Tuning a minibinder against a Bacteroides faecis leucine-rich repeat protein

The target is a leucine-rich repeat domain-containing protein from Bacteroides faecis, possibly just one domain of it. Its site spans strands and loops, mixing hydrophobic side chains with polar and charged ones.

Target sequence: MIRYDRDNYEGVFGFAENEKETRDLIEQNWDIDGFIVYVNLEWSIPTNKLAKYIKSDIFPIIHNLEIEGILCFEDFDIIRKMENLVFINLRNTIIFDAKSKQFGSIPEAAFKSMNIVSVVLPESIRIIGRAAFECCKKLQSISFPKTVDSM

Starting 74-residue minibinder: MTLREYLEELREDDPRVAEIGFKMLERLIRFAEETGDPEAVRDYFEIVLAALDFLLYEKPERIRRKHREFARSQ

This is the structural model for those sequences.
Amino acid sequence: MIRYDRDNYEGVFGFAENEKETRDLIEQNWDIDGFIVYVNLEWSIPTNKLAKYIKSDIFPIIHNLEIEGILCFEDFDIIRKMENLVFINLRNTIIFDAKSKQFGSIPEAAFKSMNIVSVVLPESIRIIGRAAFECCKKLQSISFPKTVDSM
Amino acid sequence: MTLREYLEELREDDPRVAEIGFKMLERLIRFAEETGDPEAVRDYFEIVLAALDFLLYEKPERIRRKHREFARSQ
Repeated sequence: MIRYDRDNYEGVFGFAENEKETRDLIEQNWDIDGFIVYVNLEWSIPTNKLAKYIKSDIFPIIHNLEIEGILCFEDFDIIRKMENLVFINLRNTIIFDAKSKQFGSIPEAAFKSMNIVSVVLPESIRIIGRAAFECCKKLQSISFPKTVDSM
Repeated sequence: MTLREYLEELREDDPRVAEIGFKMLERLIRFAEETGDPEAVRDYFEIVLAALDFLLYEKPERIRRKHREFARSQ
């Protein structure tokens, strides 16, 4: 499910009926302040779920992304293909490593060589993989949600 | 004790993690209905338990112990 948030959730939900309408919605609105592509992965446990919602023809027009639910390492292969991604919010995710069957790792090279400016990491993480932010030349902000401040 | 019953108890201690747990339970039930493979359902259930364990990682020992006891009983 792809939607955008303009100002707040009460204002507008822009759900497209098909891929063309989804592309048109993003193309017309990506640079409006507060426009965020939001993907709800629904806390389910299958692999490679992001590819079901985000097709490759819209990768260049996604600039601000927010995800909720369970990500797996393979989903980061999709994220890295979003060449114009500036902001990503992963606060409400947990990240699953299908190989180890464990949670809490930012994968190796997660954001390597992206043009990303700001990253909000998952609220709970244990390990940041090697080279996760390597060659992110435009990076200005990495937010670690603090569990101590929110308790 | 069922996963649902455990999550009801967890709601009293940590309503946010319990809410996530209920969402995962809903998806587990849907998966079980669609697949009809008991071994695959068990594998999915074990991953749900691991997710809950991770979400409770930094919570007080009383809460963590309740999860471990529930998981061990499964």

Initially, the binder's helix 2 lies against target W43 and its neighbors, while helix 3 covers target I45, I94, F96 and F103 and reaches S124 and R126. All structures and binding effects here come from computation, not experiment. Each mutant is built on and compared with the current lead, the best design so far.

Mutant 1. R27→H replaces a helix 2 arginine that salt-bridges target E42 and rests on S44. With this substitution, predicted affinity is conserved, and the starting design stays the lead. Histidine still touches both residues, which may make up for losing this bridge and another between binder K23 and target E68.

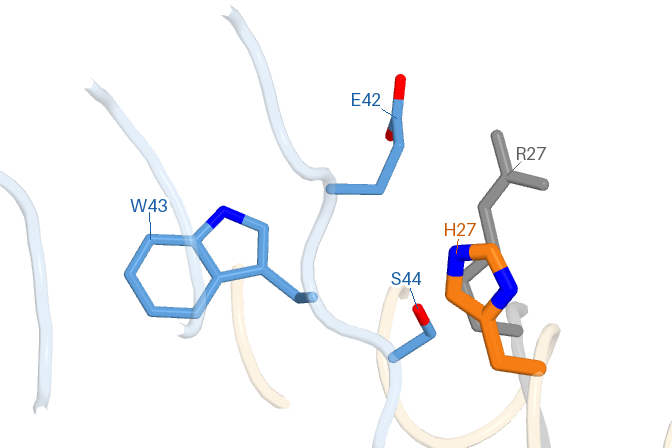
R27→H beside target E42, W43 and S44, with the old side chain gray, the new one orange and target residues blue. Here and below, any dashes link polar atoms that lie close in one sampled model; some don't hold up in repeat predictions, and the text doesn't count them.

Mutant 2. A51→L + Y57→W enlarges helix 3 residues that touch target F103 and R126, respectively. Computed binding strength seems far lower than for the current lead. Leucine adds target I94, tryptophan stays on R126, and binder M24 gains target I45 and I70. These contacts don't explain the drop, though crowding is possible.

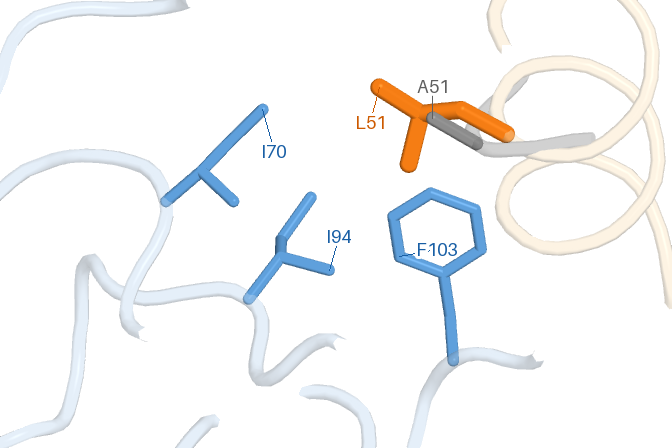
A51→L with target I70, I94 and F103.

Mutant 3. F54→N removes a helix 3 ring lying across target I94, F103, G104, S124 and R126. Incorporating it is expected to boost affinity, and this mutant becomes the current lead. Asparagine keeps F103 and hydrogen-bonds to the backbone and side chain of target S124, while binder Y57 and E58 gain target S124 and E123, respectively. A compact polar group apparently suits this loop better than a broad ring.

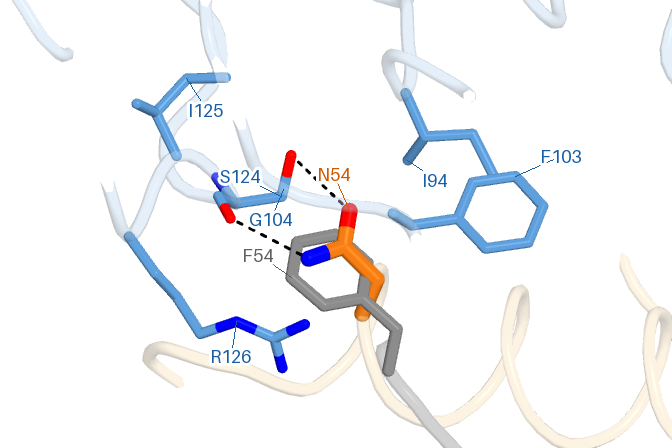
F54→N among target I94, F103, S124 and R126.

Mutant 4. N54→Y exchanges the asparagine bonded to target S124 for an aromatic residue. In the modelled complex, this mutant binds less favorably than the current lead. Tyrosine recovers phenylalanine's packing and hydrogen-bonds to the target backbone at S124 and I125, but binder Y57 and E58 lose their new contacts. Its bulk may hold those neighbors away.

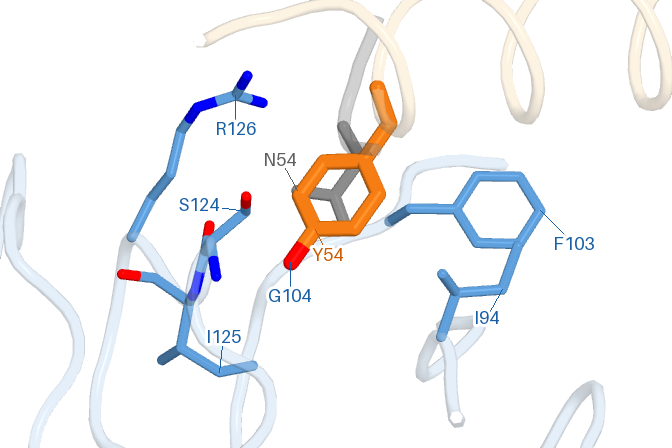
N54→Y among target F103, S124, I125 and R126.

Mutant 5. N54→I + P60→R changes the same asparagine and a binder loop proline with no lasting target contact. The pair is predicted to weaken binding greatly. Isoleucine packs broadly but its side chain cannot hydrogen-bond to target S124, and arginine finds no steady partner. Either the missing bonds or a loop loosened without proline could be responsible.

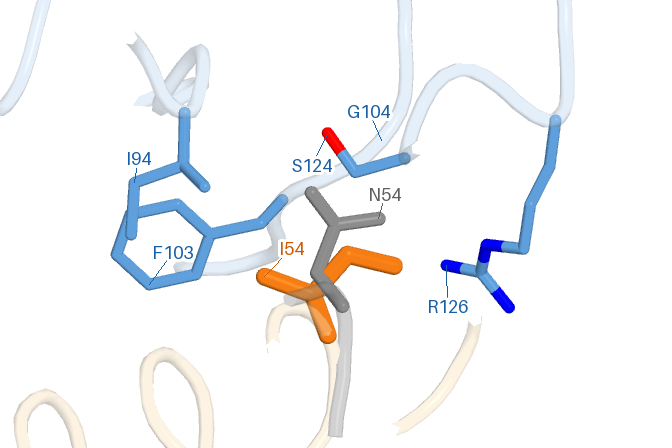
N54→I with target I94, F103 and S124.

Mutant 6. R27→A + A51→N alters the arginine bridging to target E42 and the alanine against target F103. The predicted call is sharply reduced binding. The binder cannot be placed reliably, so its new contacts are unknown. Stripping away the arginine and pressing an amide against a hydrophobic ring are both plausible costs.

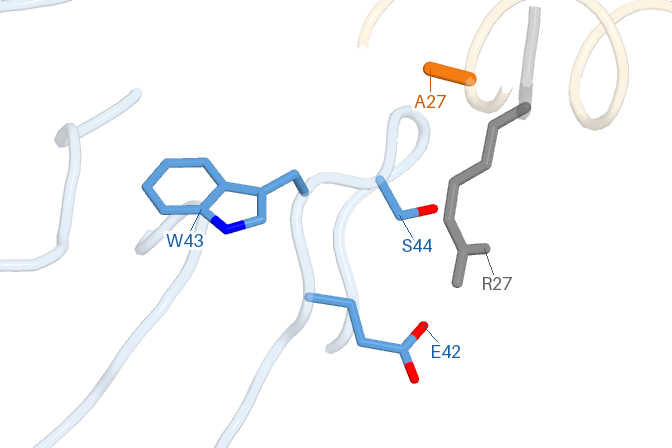
R27→A laid onto the earlier design's pose, near target E42, W43 and S44.

Mutant 7. K59→R swaps a binder loop lysine that only grazes target E123 and T147. The substitution leaves modelled affinity about the same, and is not kept. Arginine forms a salt bridge with E123, perhaps too exposed to water to add much.

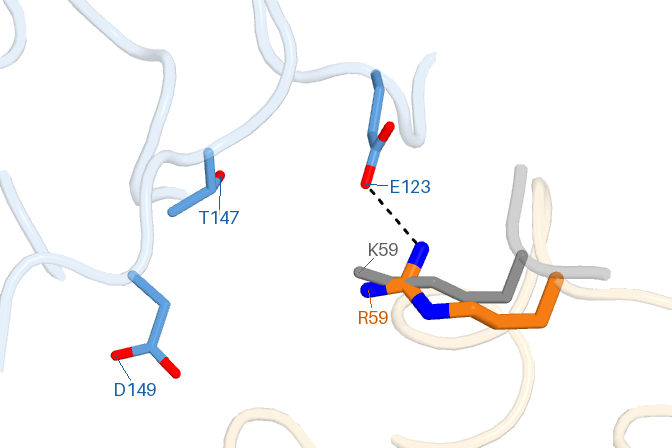
K59→R near target E123, T147 and D149.

Mutant 8. L55→F + Y57→H changes a helix 3 leucine touching target W43 and I94, and the tyrosine on target S124 and R126. Predicted binding strength seems lower than for the current lead. Both replacements keep those partners, but binder E58 loses target E123. The new shapes may fit less snugly, though neither can be blamed alone.

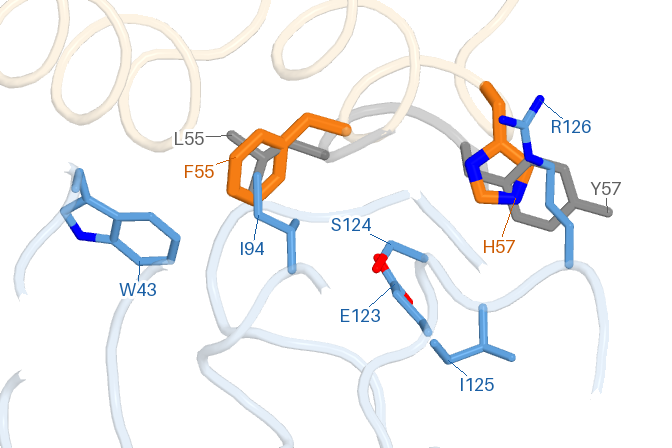
L55→F + Y57→H with target W43, I94, S124 and R126.

Mutant 9. D14→N neutralizes a binder loop aspartate that has no regular partner on the target. Incorporating it is not expected to alter affinity, so the lead stands. Asparagine touches and hydrogen-bonds to target D149, possibly just replacing bonds to water.

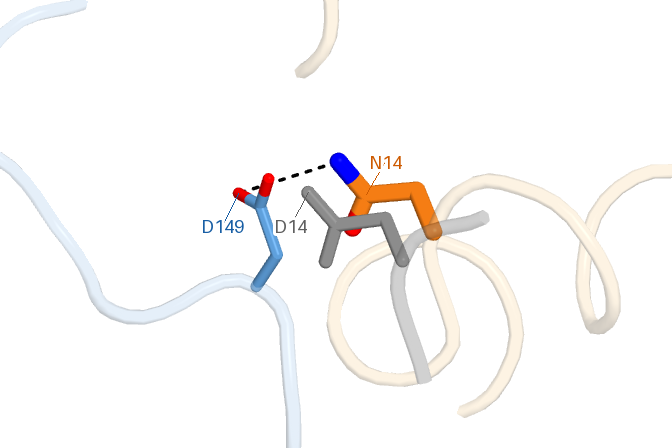
D14→N beside target D149.

Mutant 10. R16→H + Y44→R replaces a helix 2 arginine hydrogen-bonded to target N92, and a helix 3 tyrosine that leans on target I45 and bonds to its backbone. In the computed complex, this mutant binds about as favorably as the current lead, and is set aside. Histidine merely brushes target T147 and D149, while arginine lies along I45 and P46. That packing may offset the lost hydrogen bonds.

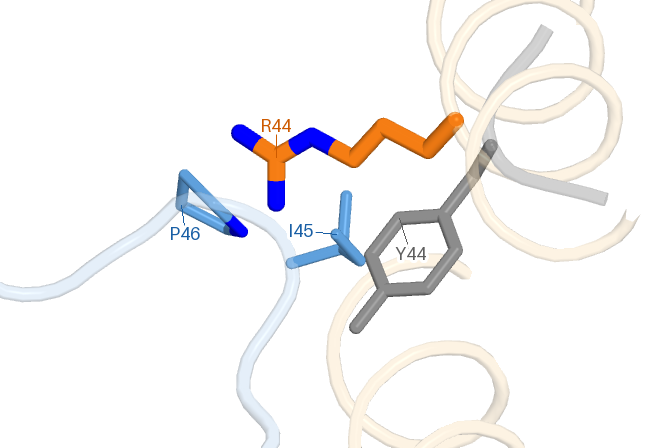
Y44→R beside target I45 and P46.

Mutant 11. D14→A + R27→H changes the unpartnered loop aspartate and the arginine paired with target E42. The combination improves predicted binding and becomes the current lead. Alanine just grazes target D149, while histidine hydrogen-bonds to E42 and keeps S44. Binder F31 and Y44 gain target P46, and binder V48 gains I45. Less repulsion near D149 and closer seating may both help, but neither substitution earns sole credit: R27→H and the charge-removing D14→N each looked neutral earlier.

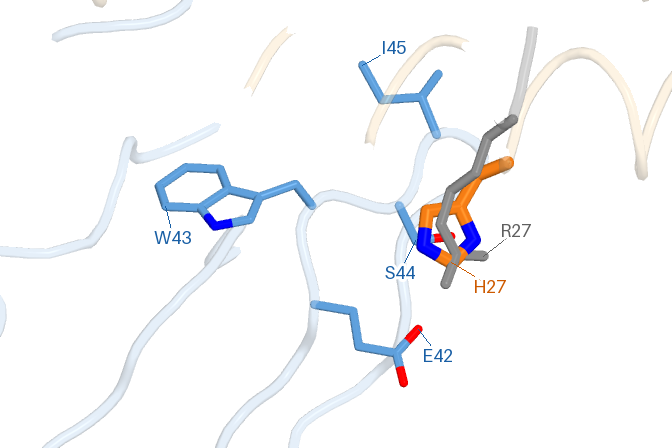
R27→H with target E42, W43, S44 and I45.

Mutant 12. R16→S + Y57→E shortens an arginine that now engages target N92, T147 and D149, and replaces the tyrosine on target S124 and R126. Together they give a computed affinity that is severely compromised. Serine hydrogen-bonds to D149 but gives up N92 and T147, and glutamate salt-bridges R126 but leaves S124. The new polar contacts probably cannot repay the lost packing.

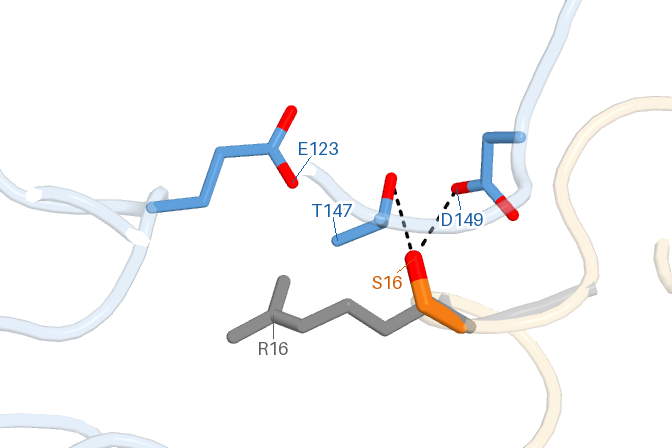
R16→S near target E123, T147 and D149, with the old binder laid onto the new pose.

Mutant 13. K59→L removes the loop lysine, which in this lead salt-bridges target D149. Modelled binding strength seems far below that of the current lead. Leucine makes no lasting contact and the binder shifts, separating its R16 from target T147 and its F31 from P46, and breaking its H27 hydrogen bond to E42. The positive charge likely helps anchor the whole arrangement.

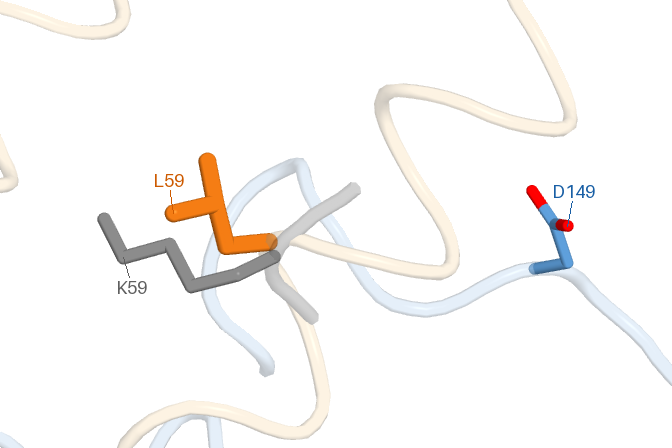
K59→L beside target D149.

Mutant 14. P15→R replaces a proline at the start of helix 2 that rests on target D149. Incorporating it is expected to reduce affinity steeply. Despite its opposite charge, arginine does not settle on D149, and the binder moves, with the same losses at target T147, P46 and E42. Proline's rigidity may be what positions this end of the helix.

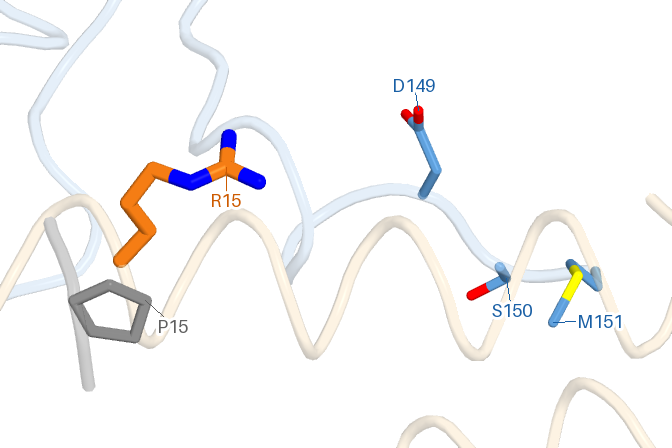
P15→R near target D149, S150 and M151.

Mutant 15. I29→E puts a charge at a helix 2 position with no persistent target contact. In the modelled complex, it binds about as favorably as the current lead, and is not adopted. Glutamate also stays clear of the target. Packing on target P46 and the hydrogen bond to E42 disappear while binder Y44 bonds to the target's I45 backbone, suggesting that these contacts can be traded.

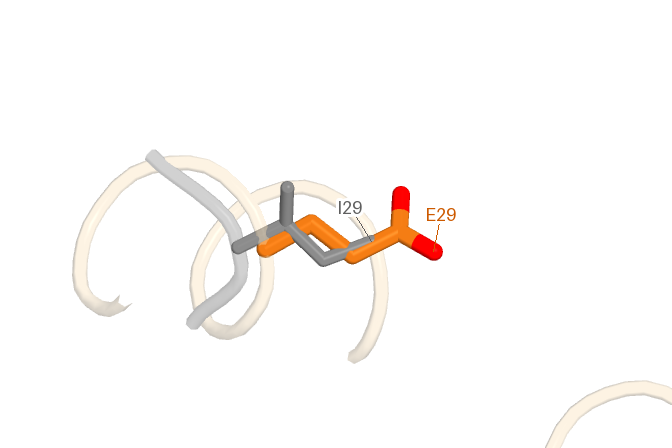
I29→E, with no target residue close enough to draw.

Mutant 16. Y44→L + A50→N changes the tyrosine on target I45 and P46 and a helix 3 alanine on target F103. The pair has essentially no effect on predicted binding, and the lead stays. Both positions keep their partners, and asparagine adds a hydrogen bond to the backbone of target K101. Position 44 apparently does not need a ring.

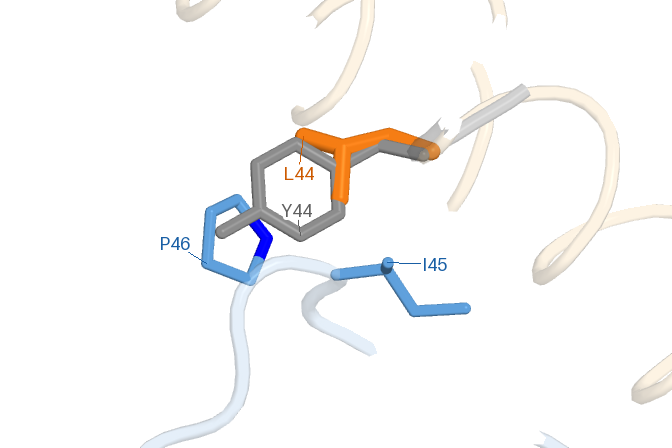
Y44→L beside target I45 and P46.

Mutant 17. N54→Q + Y57→M lengthens the amide bonded to target S124 and replaces the ring on target S124 and R126. Here the prediction is reduced binding. Glutamine keeps the hydrogen bonds and adds target I94, and methionine keeps tyrosine's partners. However, binder E58 sits close to the like-charged target E123, and the hydrogen bond to target E42 and packing on P46 are lost. The pair may seat the binder less comfortably.

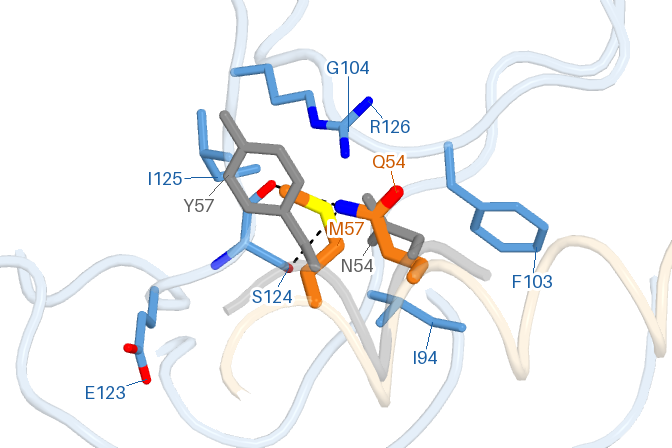
N54→Q + Y57→M among target I94, F103, E123, S124 and R126.

Mutant 18. I20→T + E58→K alters a helix 2 isoleucine on target W43 and a loop glutamate against target E123. With both introduced, computed affinity is conserved, and neither is carried forward. Each keeps its partner. Elsewhere, new hydrogen bonds to the target backbone at I45 and V148 may balance lost packing on I45 and P46.

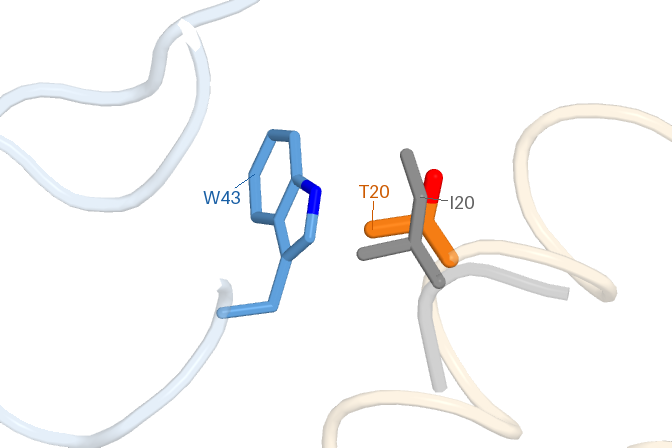
I20→T beside target W43.

Mutant 19. R16→M + V48→K replaces the arginine engaging target N92, T147 and D149, and a helix 3 valine on target I45. Predicted binding strength seems far lower than for the current lead. No trustworthy arrangement of the complex emerges. Methionine lacks arginine's charge and hydrogen-bond donors, and lysine brings charge to a hydrophobic contact, so either could be at fault.

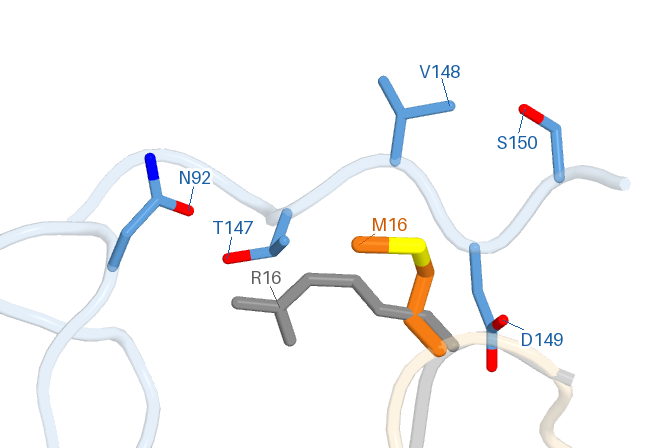
R16→M laid onto the earlier design's pose, near target N92, T147 and D149.

The best design overall is mutant 11, which carries D14→A + R27→H + F54→N. Its interface is modelled with confidence, and it is predicted to bind better than the start.

Final sequence: MTLREYLEELREDAPRVAEIGFKMLEHLIRFAEETGDPEAVRDYFEIVLAALDNLLYEKPERIRRKHREFARSQ

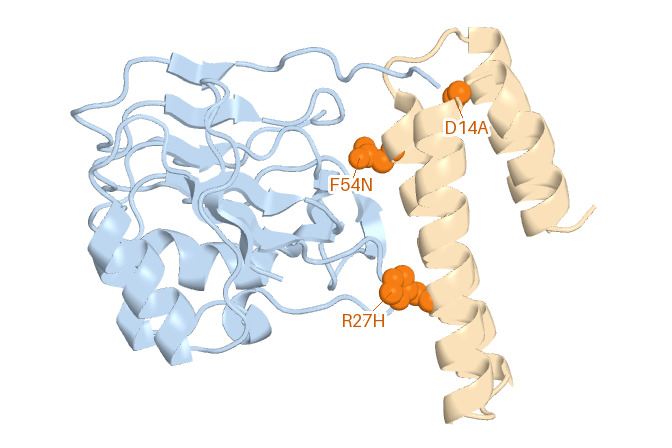
The final complex, with the target pale blue, the binder pale orange and side chains that differ from the start as orange spheres.

The predictions favor a hydrophobic center with well-fitted polar edges. Binder I20, K23 and M24 cover target W43, while binder Y44, I47, V48, A50, A51 and L55 cover the patch around target I45, I94, F96 and F103. At binder position 54, they favor a compact asparagine that hydrogen-bonds to target S124, with Y57 alongside. Near target D149, they favor the binder's rigid P15 and positive K59, and probably R16. Alanine at 14 and histidine at 27 are favored as a pair, while positions 20, 29, 44, 50 and 58 appear more tolerant.

The clearest things to avoid are aromatic rings at binder position 54, leucine at 59 and arginine at 15. Larger residues at 51, a charge at 48 and replacements for Y57 also look risky, although each appears only alongside another substitution. On this target, extra contacts alone do not reliably improve predicted binding, and a side chain seems to do best when it also lets its neighbors settle into place.